The surface our binder covers is a patch of strands and loops on a cupin domain-containing protein from Gammaproteobacteria. The strands offer aliphatic and aromatic side chains, with several acidic residues among and around them.

The target sequence: MSLTLNNKEIISTETGLHVSEIDLTNYIPNIPFELSQFIVDVGGYSPDEFHDEREIWIITSGSGQLTYKGVVCDLKAGQAVKFDPNEVHTIKNTGKQILSVISIWWKDK

The starting design, a helical minibinder of 72 residues: MSELERLIEEFNRVFKRLYPYVGPTAKNAIKAVFMTAVNAGNVEELKKLVEFVKRRLERAEAEEAAAEAAQQ

Folding the sequences together gives this model.
Amino acid sequence: MSLTLNNKEIISTETGLHVSEIDLTNYIPNIPFELSQFIVDVGGYSPDEFHDEREIWIITSGSGQLTYKGVVCDLKAGQAVKFDPNEVHTIKNTGKQILSVISIWWKDK
Amino acid sequence: MSELERLIEEFNRVFKRLYPYVGPTAKNAIKAVFMTAVNAGNVEELKKLVEFVKRRLERAEAEEAAAEAAQQ
């Protein structure tokens, strides 16, 4: 018996982004959100993200530079950020260690 | 039709079906890998990506079918 939730297959980009989904629906029925986990290699970055899902990022380790709504700000472990739907956002690992993020996402309707 | 063109068509067909089962960061990562492979004409990487999205779709559909059966 495993007490931990399973990650699905990782997809990796040339920009140093590595993403997996965390399997919730087999363990918690009717959960109103989904979880993704991603890491960004040192000097790497996520592609510009544009989507209609609502999303929260929670920084779990490292630090990075977020660009969102024309604003650039630094984020570090322990901080969270909320994204409005269909607003472009991206994060770059400007630190010296792996940037790790949990994404919580859902559709409004 | 070239092998590259065939793989592009296959990717688009499978990814359209996969789209509702994956999160926004994964969607954008998959699209980025696709565009990089297509722009480079990298048939081998595109084959790997098509296999990846097919495996994810098969898993997603199997999980959905199992969940529906369990409600009866």
């Amino acid at each position: 018996m495993s007490l931990t939730l399973n990650n699905k297959e990782i997809i990796s980009t040339e920009t140093g982004l590595h993403v997996s989904e965390i399997d919730l629906t087999n363990y918690i029925p009717n959960i109103p959100f989904e979880l993704s986990q991603f890491i960004v290699d040192v000097g790497g970055y996520s592609p510009d993200e544009f989507h209609d899902e609502r999303e929260i990022w929670i920084i779990t380790s490292g630090s990075g530079q977020l660009t969102y709504k024309g604003v650039v700000c630094d984020l570090k472990a322990g901080q969270a950020v909320k994204f409005d739907p269909n607003e472009v956002h991206t994060i770059k690992n400007t630190g010296k260690q792996i940037l790790s993020v949990i994404s919580i996402w859902w559709k409004d309707k | 039709m070239s092998e590259l063109e065939r793989l592009i068509e296959e990717f688009n067909r499978v990814f359209k079906r996969l789209y509702p089962y994956v999160g926004p960061t994964a969607k954008n990562a998959i699209k980025a890998v696709f565009m990089t492979a297509v722009n480079a004409g990298n048939v081998e990487e595109l084959k790997k990506l098509v296999e990846f999205v097919k495996r994810r779709l098969e898993r997603a559909e199997a999980e959905e079918a199992a969940a529906e059966a369990a409600q009866q």

Every structure and every effect on binding here is computed, and none is measured.

At the start, the binder's second helix sets Pro24 against the target's His51, Glu53 and Trp105, and Val33 against its Ile11 and Thr13. The third helix lies by target Lys8, Glu9 and Ile11. Each candidate makes one or more swaps in the current lead, our best binder so far.

What would you expect Ala26Leu to do to the strength of binding, if anything?

Result: It is predicted to strengthen it. On the second helix, alanine hardly reaches the target's Val19 and Glu21, whereas leucine rests against both. The longer hydrophobic side chain probably fills spare room over the strand. This candidate becomes the current lead.

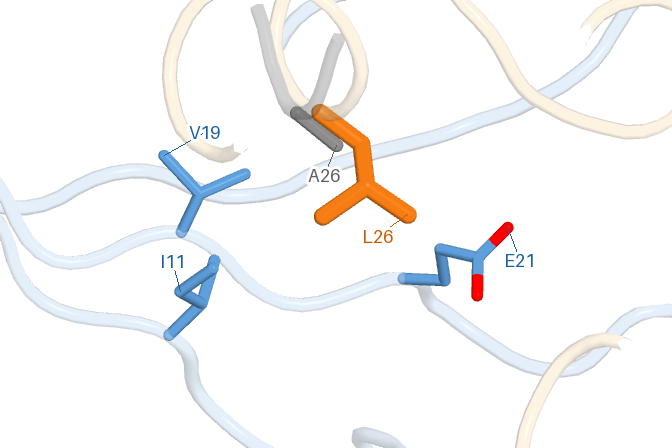
Ala26Leu by target Ile11, Val19 and Glu21, with the old side chain gray, the new one orange and target residues blue. Here and below, any dashes link polar atoms that lie close in one sampled model; the description keeps to bonds found in a majority of the models.

Suppose Gly23Asp is introduced. What happens to binding?

Result: Predicted binding weakens greatly, so glycine stays. This loop residue goes from grazing target Trp105 to hydrogen bonding with it and with target Ser36 and Ser103. But its carboxylate lands near the target's Glu55, and binder residues 29, 30 and 33 lose hydrophobic contacts. Repulsion and disturbed packing probably outweigh the new bonds.

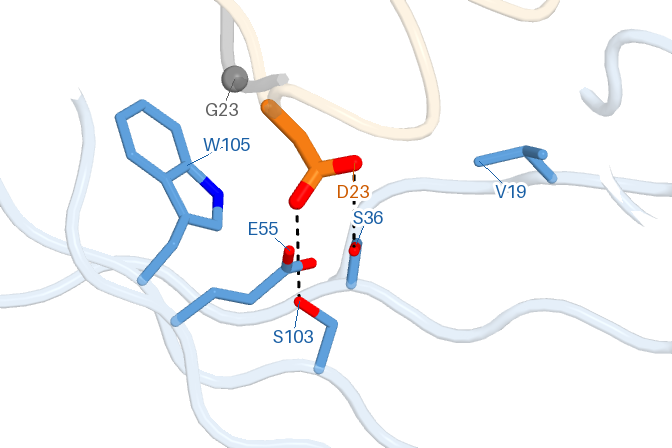
Gly23Asp among target Ser36, Glu55, Ser103 and Trp105.

If you try Ala29Val + Val33Ala + Arg59Tyr, what do you anticipate?

Result: A decline in computed binding, and we keep none of them. Position 29 shifts from target Val19 to Ile11 and Thr13, which the shortened residue 33 no longer reaches. Binder Tyr59 trades a salt bridge with target Glu21 for a hydrogen bond to Asp23. This candidate alone cannot assign the blame.

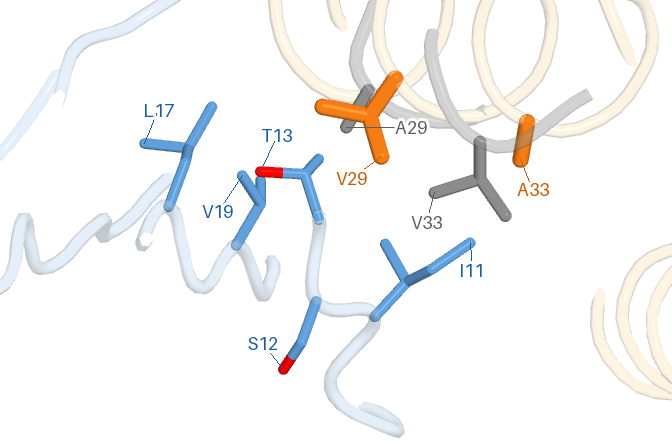
Ala29Val + Val33Ala beside target Ile11, Thr13 and Val19.

What do you expect from Pro24Gln, if anything?

Result: Much weaker predicted binding, so proline stays. Its ring lies against the target's His51, Glu53 and Trp105, while with glutamine the binder cannot be placed reliably. Proline may both fit those aromatic rings and steady the start of the second helix.

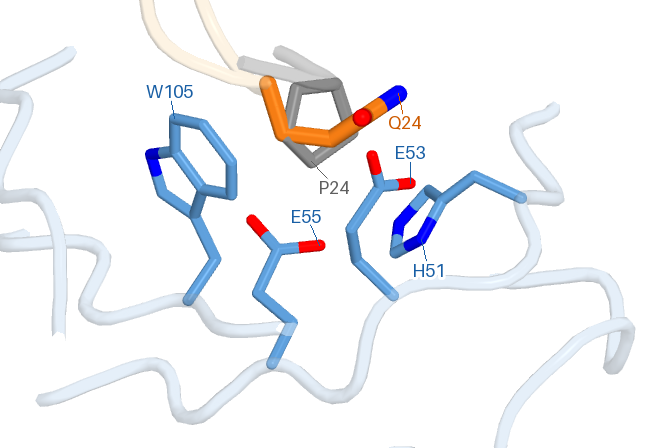
Pro24Gln with target His51, Glu53 and Trp105.

Suppose we introduce Val22Ile + Lys27Arg + Ala32His. What happens?

Result: Modelled binding improves, and all three join the current lead. Binder residue 22 remains marginal, and Arg27 preserves lysine's salt bridge to target Glu53. Where alanine made only glancing contact, binder His32 meets the target's Thr13, Glu14, Thr15 and Pro47, hydrogen bonding to Glu14. A polar ring plausibly suits this mostly polar edge, though its contribution is not isolated.

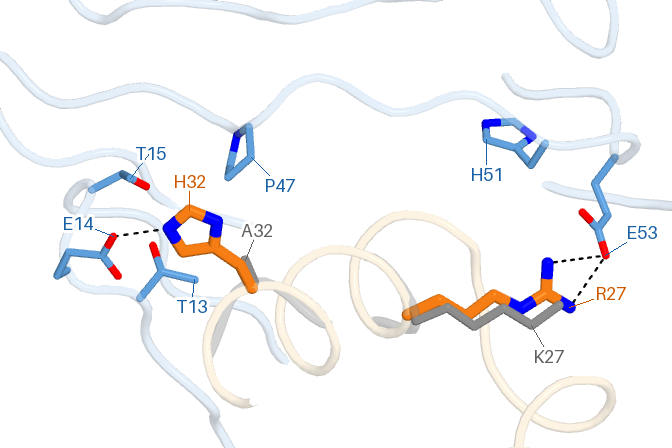
Lys27Arg + Ala32His with target Thr13, Glu14, Pro47 and Glu53.

If you try Thr36Val, what outcome do you anticipate?

Result: Essentially no predicted change, and threonine stays. Replacing a hydroxyl with a methyl removes this second-helix residue's hydrogen bond to target Glu14. That bond seems to add little, perhaps because water serves as well.

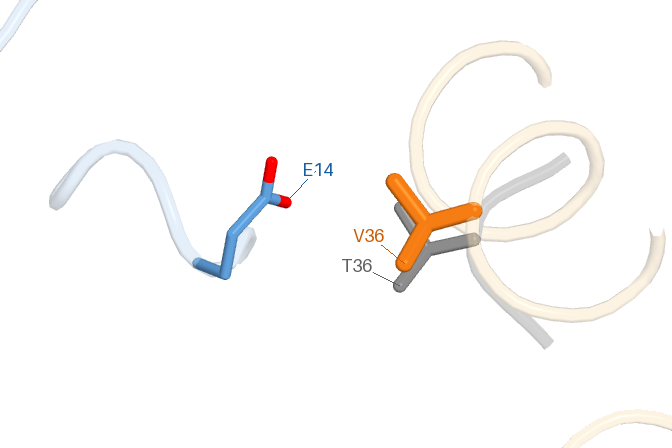
Thr36Val beside target Glu14.

What would you expect Lys47Arg to do?

Result: Nothing appreciable to computed binding, so it is set aside. Both side chains are positive, and neither makes lasting contact with the target from this spot on the third helix.

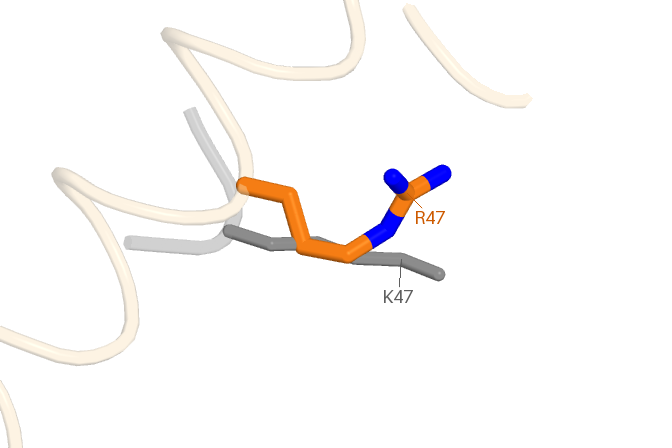
Lys47Arg, with no target residue near enough to draw.

Suppose Arg59Gln goes in. How does binding respond?

Result: It is predicted to improve, and we keep the swap. On the third helix, arginine forms a salt bridge with target Glu21 but also brings positive charge near target Lys8. Neutral glutamine gives up the bridge and still leans on that lysine, so relief of repulsion is a plausible explanation. Elsewhere, binder Gly23 gains a backbone hydrogen bond to target Glu21, although binder Arg56 now sits near the lysine's charge.

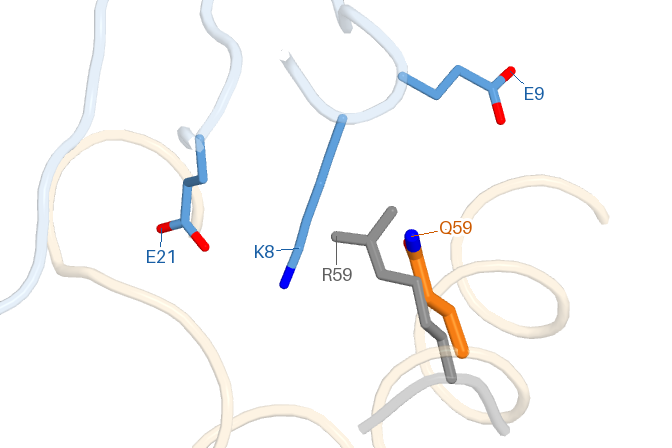
Arg59Gln with target Lys8, Glu9 and Glu21.

If you try Ala67Gln, what do you foresee?

Result: About the same modelled binding, and alanine stays. This far along the third helix, neither residue holds a steady contact with the target.

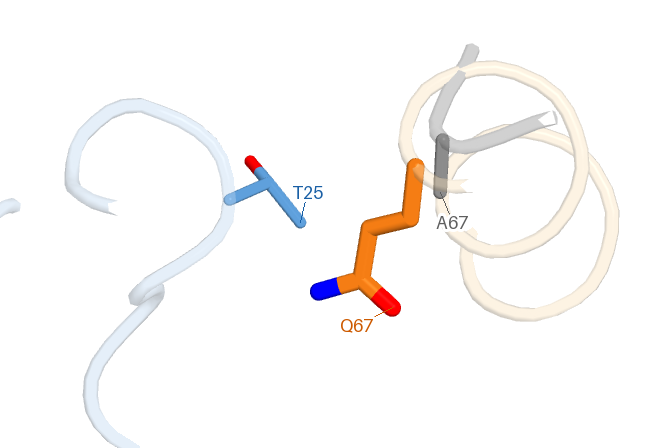
Ala67Gln with the target's Thr25.

What do you expect Phe52Met + Arg56Val + Glu63Leu to do?

Result: Predicted binding falls sharply, and the candidate is dropped. Position 52 keeps target Ile11 but loses Glu9, while positions 56 and 63 give up salt bridges to target Glu21 and Lys8, respectively. The bridge from binder Arg55 to target Glu9 also goes. A greasier third helix seems poorly matched to this charged patch, but we cannot separate the swaps.

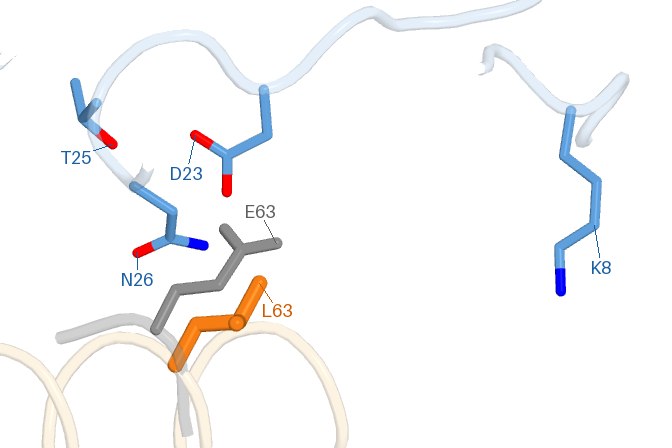
Glu63Leu near the target's Lys8, Asp23, Thr25 and Asn26.

Suppose Lys47Arg is tried again, now with Gln59 in the binder. What happens?

Result: Little change is predicted, and lysine remains. Position 47 still has no steady partner on the target with either side chain.

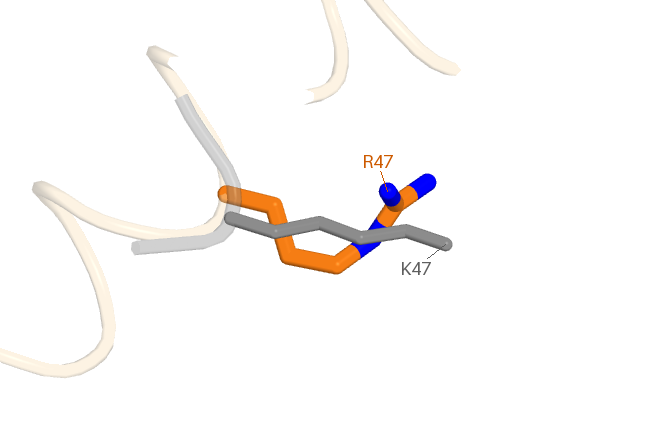
Lys47Arg, without any target residue in drawing range.

If you try Thr25Gly + Arg56Tyr + Glu63Ser, what do you anticipate?

Result: Essentially no change in computed binding, so the current lead stands. Glycine forfeits threonine's packing against target Val19, Phe38 and Glu49, and its hydrogen bonds to target Glu49 and Glu55. Positions 56 and 63 lose their salt bridges, but also their like-charge encounters with target Lys8 and Asp23. That relief may compensate, as may new packing of binder Leu26 and Ile30 on target Ile11, but the contacts do not fully explain the tie.

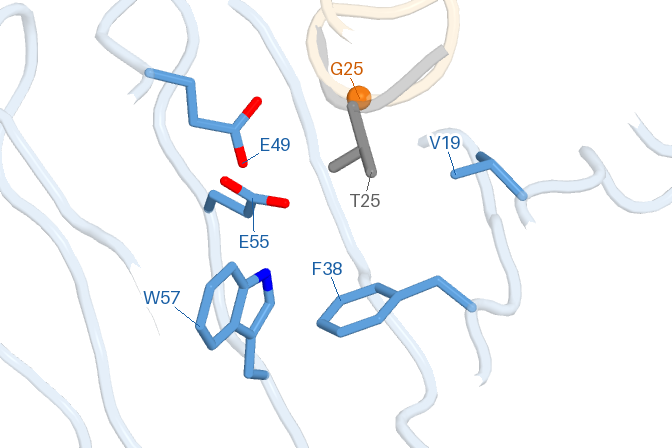
The binder's Thr25Gly by target Val19, Phe38, Glu49 and Glu55.

What would you expect of Gly23Glu + Pro24Ala + Phe52Leu + Glu63Tyr?

Result: A large loss of predicted binding, and none is kept. The old residues supply a backbone bond to target Glu21, packing on its His51, Trp105, Glu9 and Ile11, and a bridge to its Lys8. The candidate has no dependable placement to compare. The earlier single swaps make positions 23 and 24 suspects, without clearing the other two.

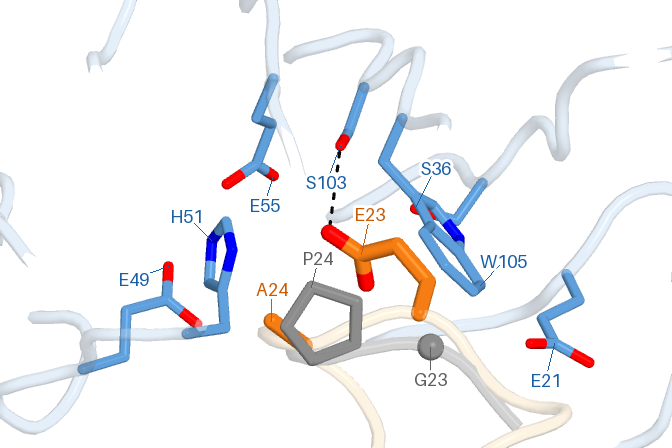
Gly23Glu + Pro24Ala with target Glu21, His51, Glu55 and Trp105.

Suppose Arg56Trp is introduced. What becomes of binding?

Result: It is predicted to weaken, so arginine stays. Tryptophan lies against target Lys8 and Glu21 and hydrogen bonds to the backbone of target Glu9, but cannot form arginine's salt bridge to Glu21. Since tyrosine is tolerated here alongside other swaps, tryptophan's bulk may matter as well as the lost charge.

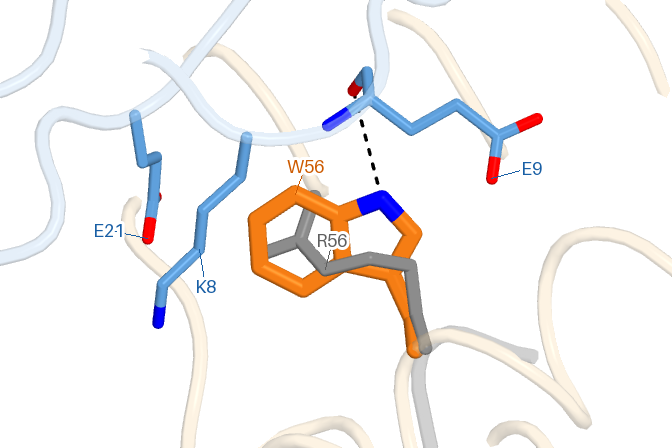
Arg56Trp beside target Lys8, Glu9 and Glu21.

If you try Ala29Val by itself, what do you anticipate?

Result: A decline in modelled binding, and we retain alanine. Valine presses against the target's Ile11, Thr13, Leu17 and Val19, which alanine only skims. Yet binder Thr25, Asn28 and His32 lose contacts with target Phe38, Pro47 and Thr15, respectively. The branched side chain may act as a wedge, gaining contact at its neighbors' expense.

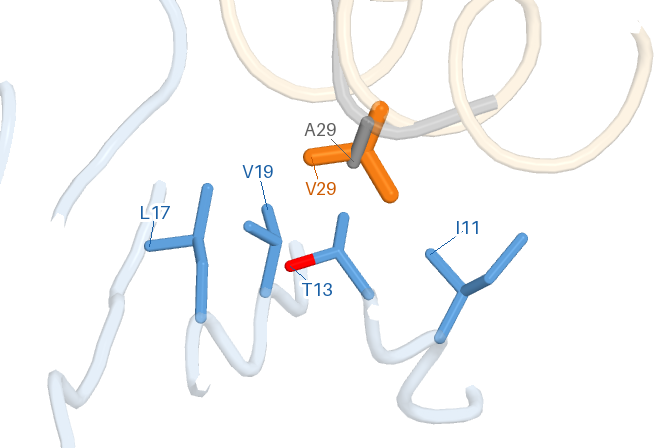
Ala29Val against target Ile11, Thr13, Leu17 and Val19.

What do you expect Tyr19Lys + Lys31Glu + Glu45Lys + Glu51Gly to do, if anything?

Result: They are predicted to strengthen binding, and all four are kept. Spread over the three helices, none of these positions touches the target steadily, before or after. Binder Pro24 and His32 regain packing on target Glu53 and Glu14, respectively. An indirect effect on shape or charge is possible, but the contacts do not reveal the cause.

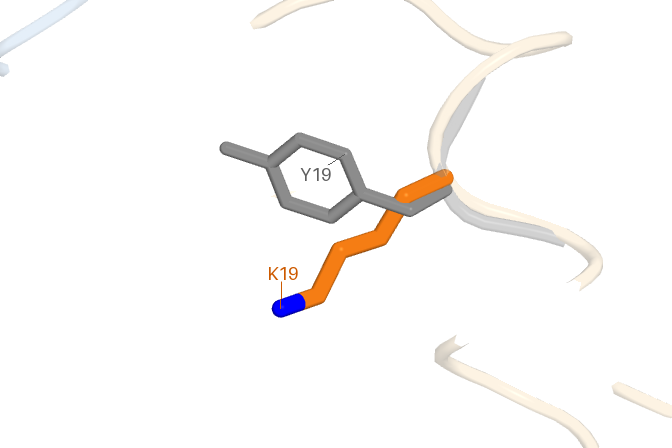
Tyr19Lys, with no target residue close enough to show.

This last candidate is the best overall, with predicted binding far better than at the start.

Its sequence: MSELERLIEEFNRVFKRLKPYIGPTLRNAIEHVFMTAVNAGNVEKLKKLVGFVKRRLEQAEAEEAAAEAAQQ

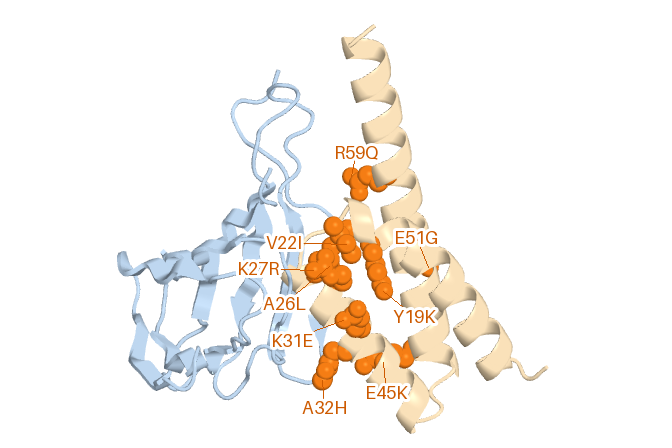
The final complex, with the target pale blue, the binder pale orange and side chains that differ from the start as orange spheres.

So what does this target want from a binder? Near its Trp105, the predictions favor glycine at binder position 23 and proline at 24. Along the second helix they favor leucine at 26 over target Val19, and a small alanine at 29. The favored design also has valine at 33 on target Ile11, a positive residue at 27 facing target Glu53, and histidine at 32 by target Glu14, though none of these is tested alone.

On the third helix, the predictions favor neutral, polar glutamine at 59 beside target Lys8, and arginine over tryptophan at 56. Phenylalanine at 52 seems worth retaining, on the evidence of combined swaps only. Positions 36, 47 and 67 tolerate the swaps tried. The predictions argue against an acid at 23 near target Glu55, replacing the proline at 24, crowding position 29, and putting aliphatic side chains at 52, 56 and 63 all at once.